Engineer: The target is a HIT family protein from Pseudomonadota: METVFTRILAGEIPAAIIHRDARLFAFMDAGQLNPGHVLVAPCEPYATLLDMDEDLAADLMRLAHRVARAVQDAFQPAGLTLLQANRPAGWQTVPHAHIHVLPRHENDGVGLVWPRKDPGIEILREYAARIRLN

The starting minibinder is: SLTPEEARAKYERLLEFMLEQAEDFKRRFHEAGVYEFDPLIEKFDEAAEEMRKSIEEGDAERFEELFGFYLRNVI

Folding the sequences together gives this model.
């Protein structure tokens, strides 16, 4: 399957690549919400994080962590947000798993509104009981 | 360097790719009941028409500007 990211890896779409190995790569986001905004992705076009095996997902996060430290050192943002979205309801726009490393600043226009609920501890325990980690 | 025909073929493939991705984008989001990106999808359609025109006119700079708009908003 071809995605914008596989076209970047093939050299068909220009991008500023920071890192590339056999399994993972990192490159500058074309939009640069704030200077230093990086995308970190597997070279294979897994649609979501859930499609990746555990070891590759762990290595993806390891690379994202290294990128985040380098971005902090180079750009000294007031904060950092790491985002990973899966499927349209999660606002995943490119169907190729990736982690954003996004430098943040006071009043930078990035908004997250989370309309929180209050179901109570008994319902929370019921939710927890449905989640099985294998 | 690319001949004029090679450059045209490259841009036609990029435009075709963009159109396929935009249609897939619309389908995936609408199947999930998410319509917040419809104005952006409309902008992609408008950009595609201008990109086709830029290929016909040999205006690579305009093509790349419009394709850059797509990249900045899909990533």
């Amino acid at each position: 399957m071809e995605t914008v990211f596989t076209r970047i890896l093939a050299g068909e779409i220009p991008a500023a690549i920071i890192h590339r190995d056999a399994r993972l790569f990192a490159f500058m986001d074309a939009g640069q919400l704030n200077p230093g905004h990086v995308l970190v992705a597997p070279c294979e076009p897994y649609a979501t994080l859930l499609d990746m095996d555990e070891d590759l997902a762990a290595d993806l996060m390891r690379l994202a962590h290294r990128v985040a430290r380098a971005v902090q050192d180079a750009f000294q943002p007031a904060g950092l947000t790491l985002l990973q979205a899966n499927r349209p309801a999660g606002w995943q726009t490119v169907p190729h798993a990736h982690i954003h490393v996004l430098p943040r600043h006071e009043n930078d226009g990035v908004g997250l509104v989370w309309p929180r609920k209050d179901p109570g501890i008994e319902i929370l325990r019921e939710y927890a009981a449905r989640i099985r980690l294998n | 360097s690319l001949t004029p025909e090679e450059a045209r073929a490259k841009y036609e493939r990029l435009l075709e790719f963009m159109l396929e991705q935009a249609e897939d984008f619309k389908r995936r989001f609408h199947e999930a009941g998410v319509y917040e990106f419809d104005p952006l999808i409309e902008k992609f359609d408008e950009a595609a028409e201008e990109m086709r025109k830029s290929i016909e006119e040999g205006d690579a700079e305009r093509f790349e500007e419009l394709f850059g708009f797509y990249l900045r908003n899909v990533i």

Analyst: All structures and outcomes here are computed predictions, untested by experiment.

Engineer: The first mutant changes binder leucine 14 to glutamine and phenylalanine 17 to leucine, in helix 1. Leu14 grazes target Glu12 and Ile13, while Phe17 rests against Glu2, Thr3, Val4 and Arg7. Is it a poorer binder than the starting baseline?

Analyst: Yes, it is predicted to be far poorer, with no reliable bound arrangement. Losing the broad aromatic face may be responsible, but the edits aren't separated.

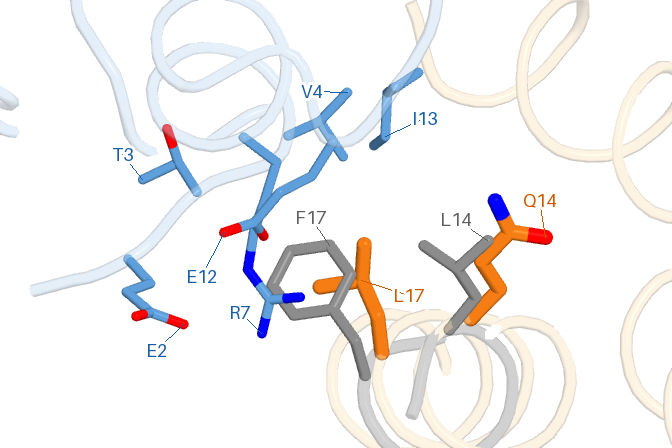
Leucine 14 to glutamine and phenylalanine 17 to leucine, with old side chains gray, new ones orange, and target Glu2, Thr3, Val4, Arg7, Glu12 and Ile13 blue. Each close-up shows one of several predicted models, with close polar atoms joined by dashes; only those that persist from model to model count as bonds in the text.

Engineer: Binder Phe25 in helix 1 touches target Thr93, and Phe67 in helix 3 touches target Ile13. Would you expect phenylalanine 25 to tyrosine with phenylalanine 67 to leucine to help engagement?

Analyst: No, the pair should hinder it. The binder's placement becomes uncertain, so contacts can't tell us whether the added hydroxyl or the lost ring matters.

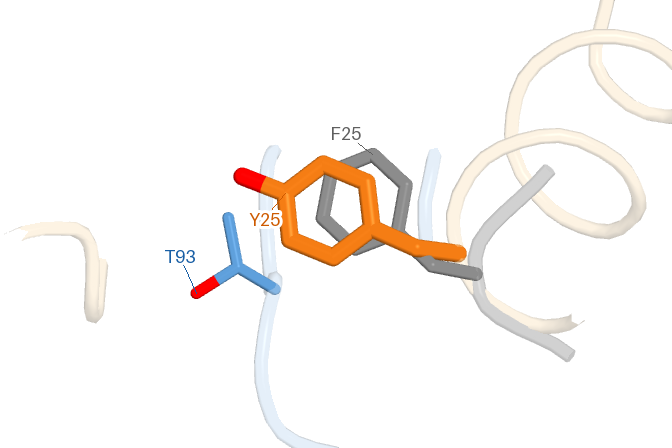
Phenylalanine 25 to tyrosine, beside target Thr93.

Engineer: The binder's terminal Ile75 sits against target Val4, Phe5 and Leu39. Does isoleucine 75 to methionine bring stronger binding?

Analyst: Yes, stronger binding is predicted, and this becomes the baseline. Met75 keeps target Phe5 and Leu39, leaves Val4, and reaches Phe27, Asp29 and Ala30. Its longer, flexible chain probably fits this largely nonpolar pocket better. Binder Gln21 also gains a hydrogen bond to the target's Glu2 backbone.

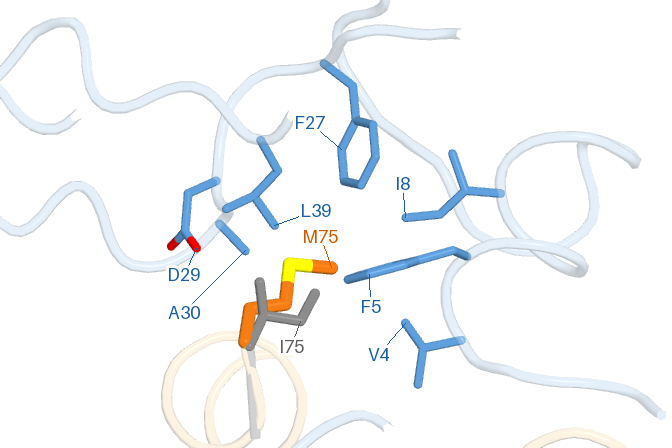
Isoleucine 75 to methionine, among target Val4, Phe5, Phe27, Asp29, Ala30 and Leu39.

Engineer: Next come phenylalanine 25 to methionine, against target Thr93, and proline 39 to aspartate, in helix 2 without lasting target contact. Is this mutant a poorer binder?

Analyst: No, it is predicted to be better, and both edits carry forward. Met25 still touches target Thr93, and Asp39 stays off the interface. The binder's Gln21 bond disappears, as does Met75's contact with target Phe5, so contacts don't explain the gain.

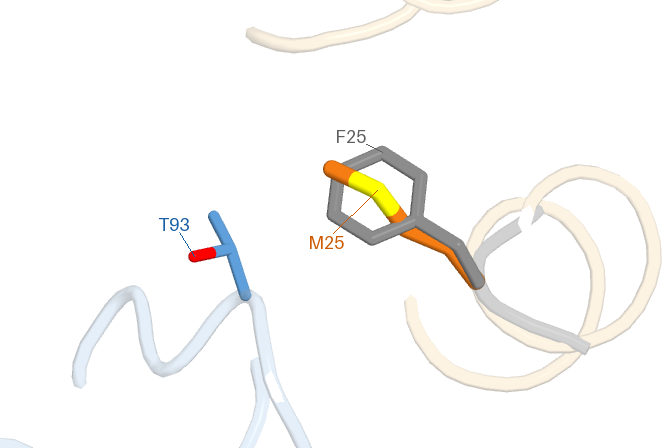
Phenylalanine 25 to methionine, beside target Thr93.

Engineer: Binder Met75 now touches target Phe27, Asp29, Ala30 and Leu39. Would you expect methionine 75 to valine to help?

Analyst: No, modelled engagement seems about the same, so Met75 stays. Valine meets target Phe5, Leu39, Val94 and His98, perhaps trading one useful set of contacts for another. Length alone evidently doesn't decide the fit.

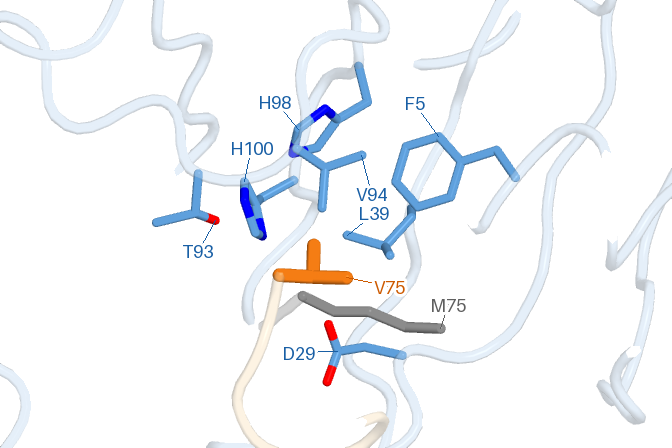
Methionine 75 to valine, among target Phe5, Asp29, Leu39, Val94 and His98.

Engineer: Binder Arg72 in helix 3 lies against target Ala30 and Gly31. Does arginine 72 to tyrosine strengthen binding?

Analyst: No, predicted binding weakens. Tyrosine touches the same residues, and binder Met75 regains target Phe5, so the contacts offer no clear cause. Arginine's flexibility or charge may suit this loop better.

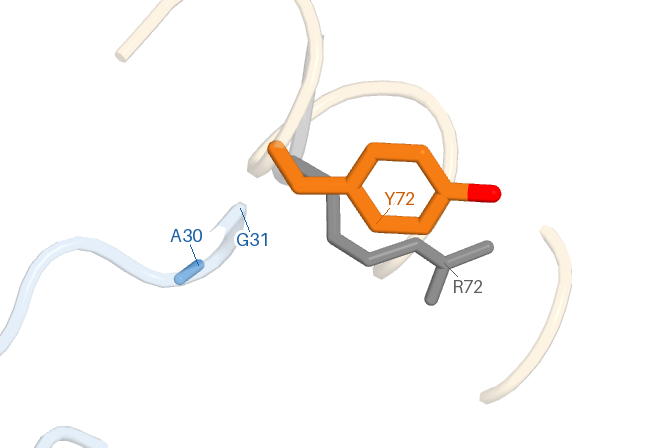
Arginine 72 to tyrosine, beside target Ala30 and Gly31.

Engineer: Take phenylalanine 37 to valine with methionine 75 to lysine. Phe37, in a binder loop, touches target Trp91 and Thr93, while Met75 occupies its pocket. Is this a poorer binder?

Analyst: Yes, poorer in the prediction. Val37 only brushes target Trp91, although binder Val34 gains contact there. Lys75 forms a salt bridge with target Asp29, touches His100, and hydrogen bonds through its backbone to Thr93 and Val94, while binder Val74 loses its Thr93 bond. Reduced nonpolar contact at either edited position could be responsible.

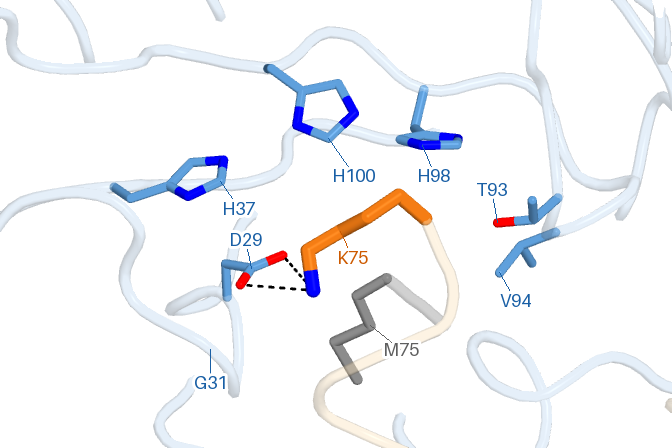
Methionine 75 to lysine, among target Asp29, Thr93, Val94 and His100.

Engineer: Binder Phe29 in helix 1 nestles against target Pro88, Trp91, Gln92 and Thr93, and Phe67 meets target Ile13. Should phenylalanine 29 to methionine with phenylalanine 67 to tyrosine help?

Analyst: No, they should hinder engagement greatly. Tyr67 retains target Ile13, but Met29 keeps only Pro88 and Thr93. Poorer coverage of that target loop is plausible, though the new hydroxyl could contribute.

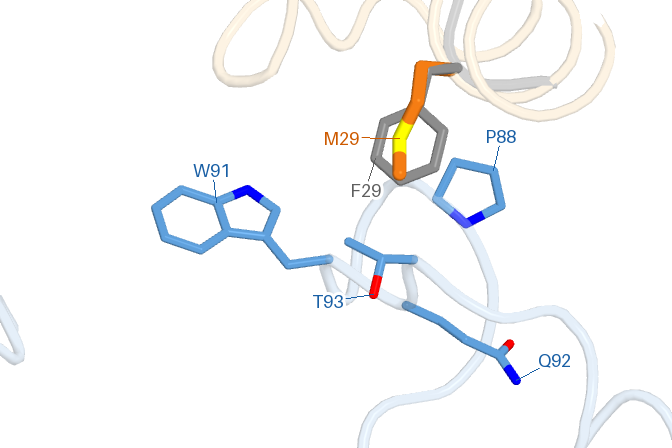
Phenylalanine 29 to methionine, beside target Pro88, Trp91, Gln92 and Thr93.

Engineer: Binder Val74 in helix 3 touches target Val94 and bonds through its backbone to Thr93. Does valine 74 to serine strengthen binding when paired with phenylalanine 37 to tyrosine, beside target Trp91 and Thr93?

Analyst: No, computed binding weakens. Ser74 keeps the backbone bond but loses target Val94, and Tyr37 keeps Thr93 but loses Trp91. Binder Phe17 gains target Ile13. Both edits add polarity where nonpolar contact seems useful.

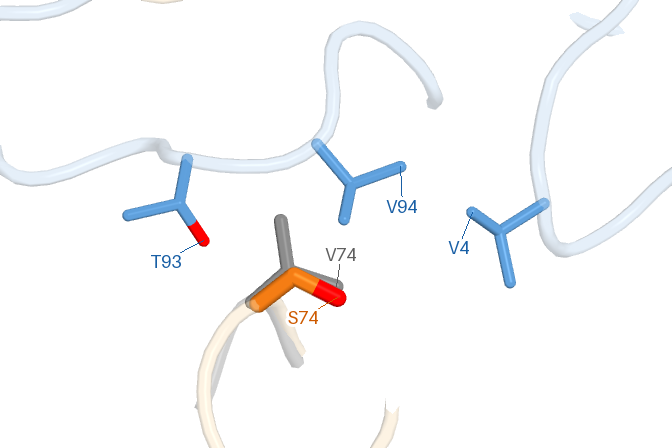
Valine 74 to serine, near target Val4, Thr93 and Val94.

Engineer: What about methionine 75 to lysine alone, replacing the side chain against target Phe27, Asp29, Ala30 and Leu39? Is that a poorer binder?

Analyst: Yes, it is predicted to be poorer. Lys75 again pairs with target Asp29 and bonds to Thr93 and Val94, here touching Leu33 and His100. These gains apparently don't repay leaving target Phe27 and Leu39, stripping water from a charge, and losing binder Val74's backbone bond.

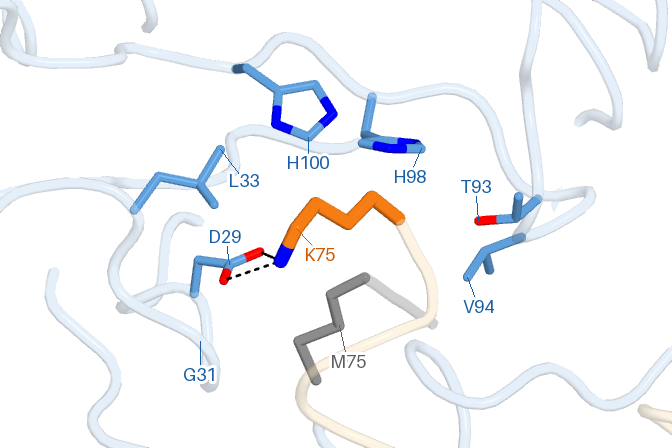
Methionine 75 to lysine, among target Asp29, Leu33, Thr93, Val94 and His100.

Engineer: Would you expect phenylalanine 17 to lysine with valine 74 to leucine to help? Phe17 covers target Glu2, Thr3, Val4 and Arg7, and Val74 meets target Thr93 and Val94.

Analyst: No, engagement should suffer badly, and no dependable placement emerges. Lysine may be a poor substitute for a ring near target Arg7, or leucine may crowd its site.

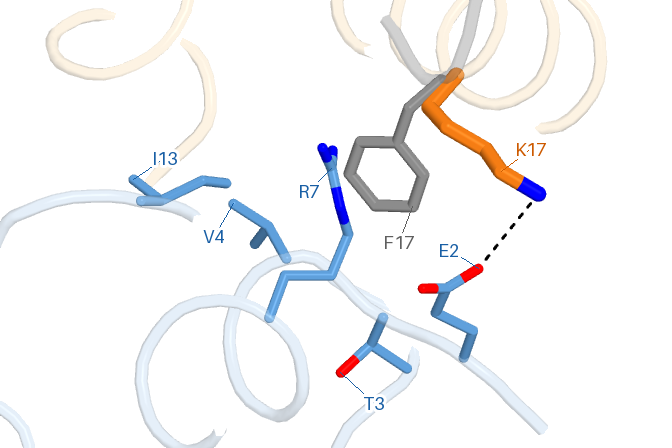
Phenylalanine 17 to lysine, near target Glu2, Thr3, Val4, Arg7 and Ile13.

Engineer: Consider arginine 72 to methionine, beside target Ala30 and Gly31, with methionine 75 to isoleucine, in the pocket by target Phe27 and Leu39. Does stronger binding result?

Analyst: No, predicted binding weakens sharply. Met72 keeps the same neighbors, but the binder's end rearranges. Ile75 moves to target Trp91 and Thr93, bonding through its backbone to Thr93 and His98. Binder Val74 shifts onto target Phe5 and Leu39, and binder Asn73 takes over its Thr93 bond. This shifted fit may be the cost of the pair.

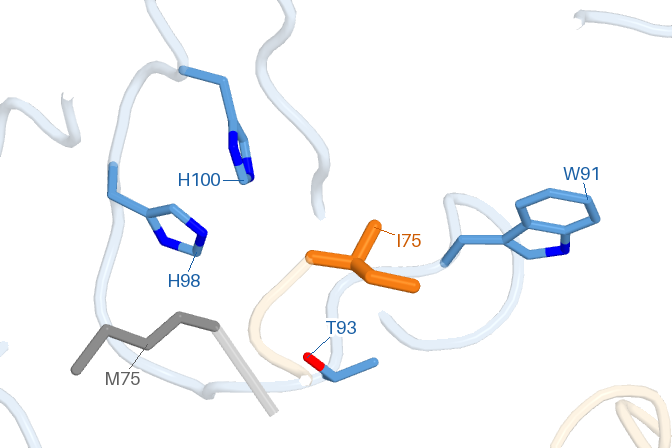
Methionine 75 to isoleucine, with the old binder laid onto the new pose, near target Trp91, Thr93, His98 and His100.

Engineer: Now take glycine 33 to lysine in a binder loop and aspartate 45 to glutamate in helix 2. Neither original residue keeps contact with the target. Is this mutant poorer?

Analyst: No, it is a better binder in the prediction, and becomes the baseline. Neither new residue holds a target contact, so the interface doesn't explain it. Glutamate generally favors helices more than aspartate does, and replacing glycine restricts a loop, so a steadier fold is possible.

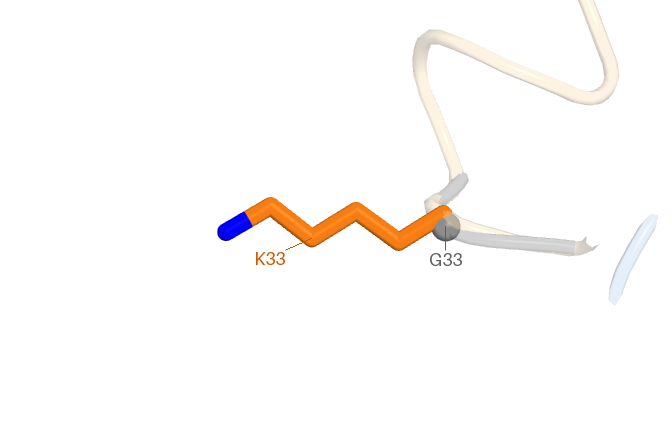
Glycine 33 to lysine, with no target residue close enough to draw.

Engineer: Binder Ser54 in helix 2 is off the interface, while Tyr70 in helix 3 touches target Val4. Would serine 54 to alanine with tyrosine 70 to tryptophan help?

Analyst: No, predicted engagement is essentially unchanged, so the baseline stays. Trp70 still meets target Val4. Binder Phe17 gains target Ile13 and binder Leu71 gains target Ala30, but binder Val74 loses target Val94, so the changes may cancel.

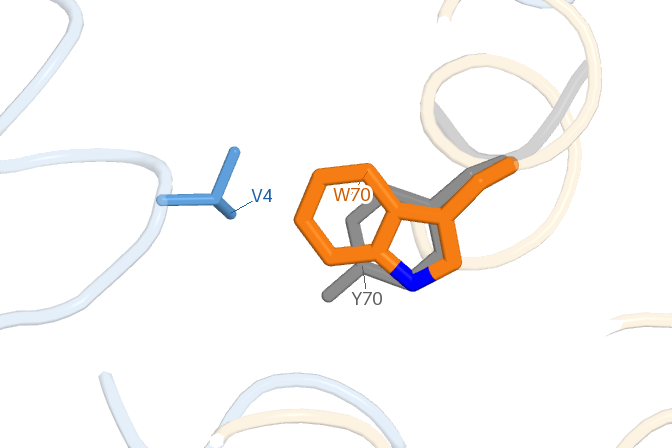
Tyrosine 70 to tryptophan, beside target Val4.

Engineer: In this baseline, binder Phe29 touches target Pro88, Gln92 and Thr93. Does phenylalanine 29 to leucine strengthen binding?

Analyst: No, modelled binding is far weaker. Leu29 reaches only target Pro88, and binder Val34 loses target Pro88 and Ala89. This single edit suggests that the ring both spans the target loop and supports neighboring contacts.

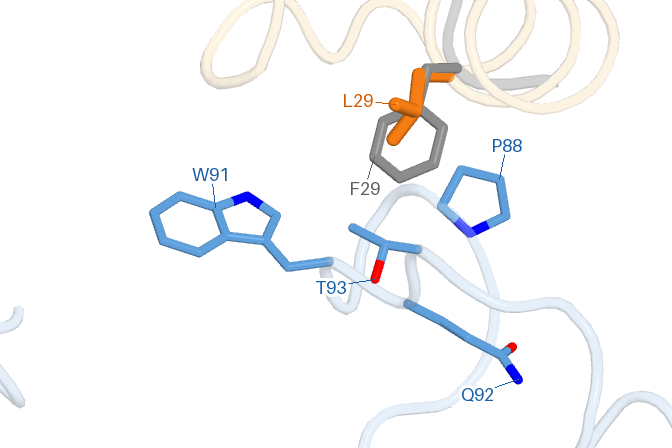
Phenylalanine 29 to leucine, beside target Pro88, Trp91, Gln92 and Thr93.

Engineer: Does serine 54 to alanine alone, off the interface, make a poorer binder?

Analyst: No, a roughly equivalent one is predicted, and the edit isn't kept. Alanine also makes no lasting target contact, which probably explains the indifference.

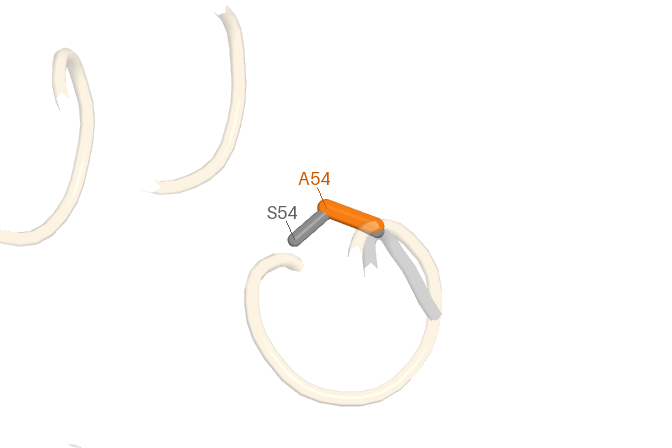
Serine 54 to alanine, with no target residue close enough to draw.

Engineer: Which design is best overall?

Analyst: The one combining isoleucine 75 to methionine, phenylalanine 25 to methionine, proline 39 to aspartate, glycine 33 to lysine and aspartate 45 to glutamate. It is predicted to bind far better than the start: SLTPEEARAKYERLLEFMLEQAEDMKRRFHEAKVYEFDDLIEKFEEAAEEMRKSIEEGDAERFEELFGFYLRNVM

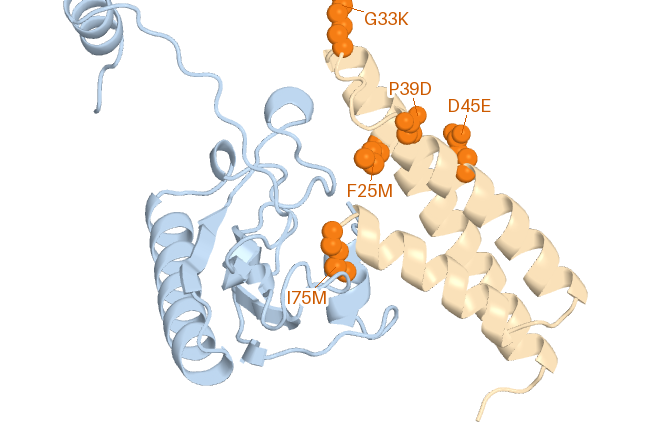
The whole final complex, with the target pale blue, the binder pale orange, and side chains that differ from the start as orange spheres.

Engineer: What does this target want from a binder?

Analyst: The predictions favor phenylalanine at binder position 29, across the target's Pro88 to Thr93 loop, and methionine at 75, reaching target Phe27 and Leu39, with valine about as good. They prefer arginine to tyrosine at 72. Binder Arg28 and Val74 supply hydrogen bonds to target Thr93, though Arg28 is never varied.

Paired edits suggest, less firmly, keeping binder Phe17 against the target's N-terminal stretch, Phe37 on target Trp91, Phe67 on target Ile13 and Val74 on target Val94. Methionine serves at 25, and positions outside the interface can matter too. The predictions argue against shrinking the ring at 29, making these nonpolar contacts more polar, or trading the pocket contacts at 75 for a salt bridge.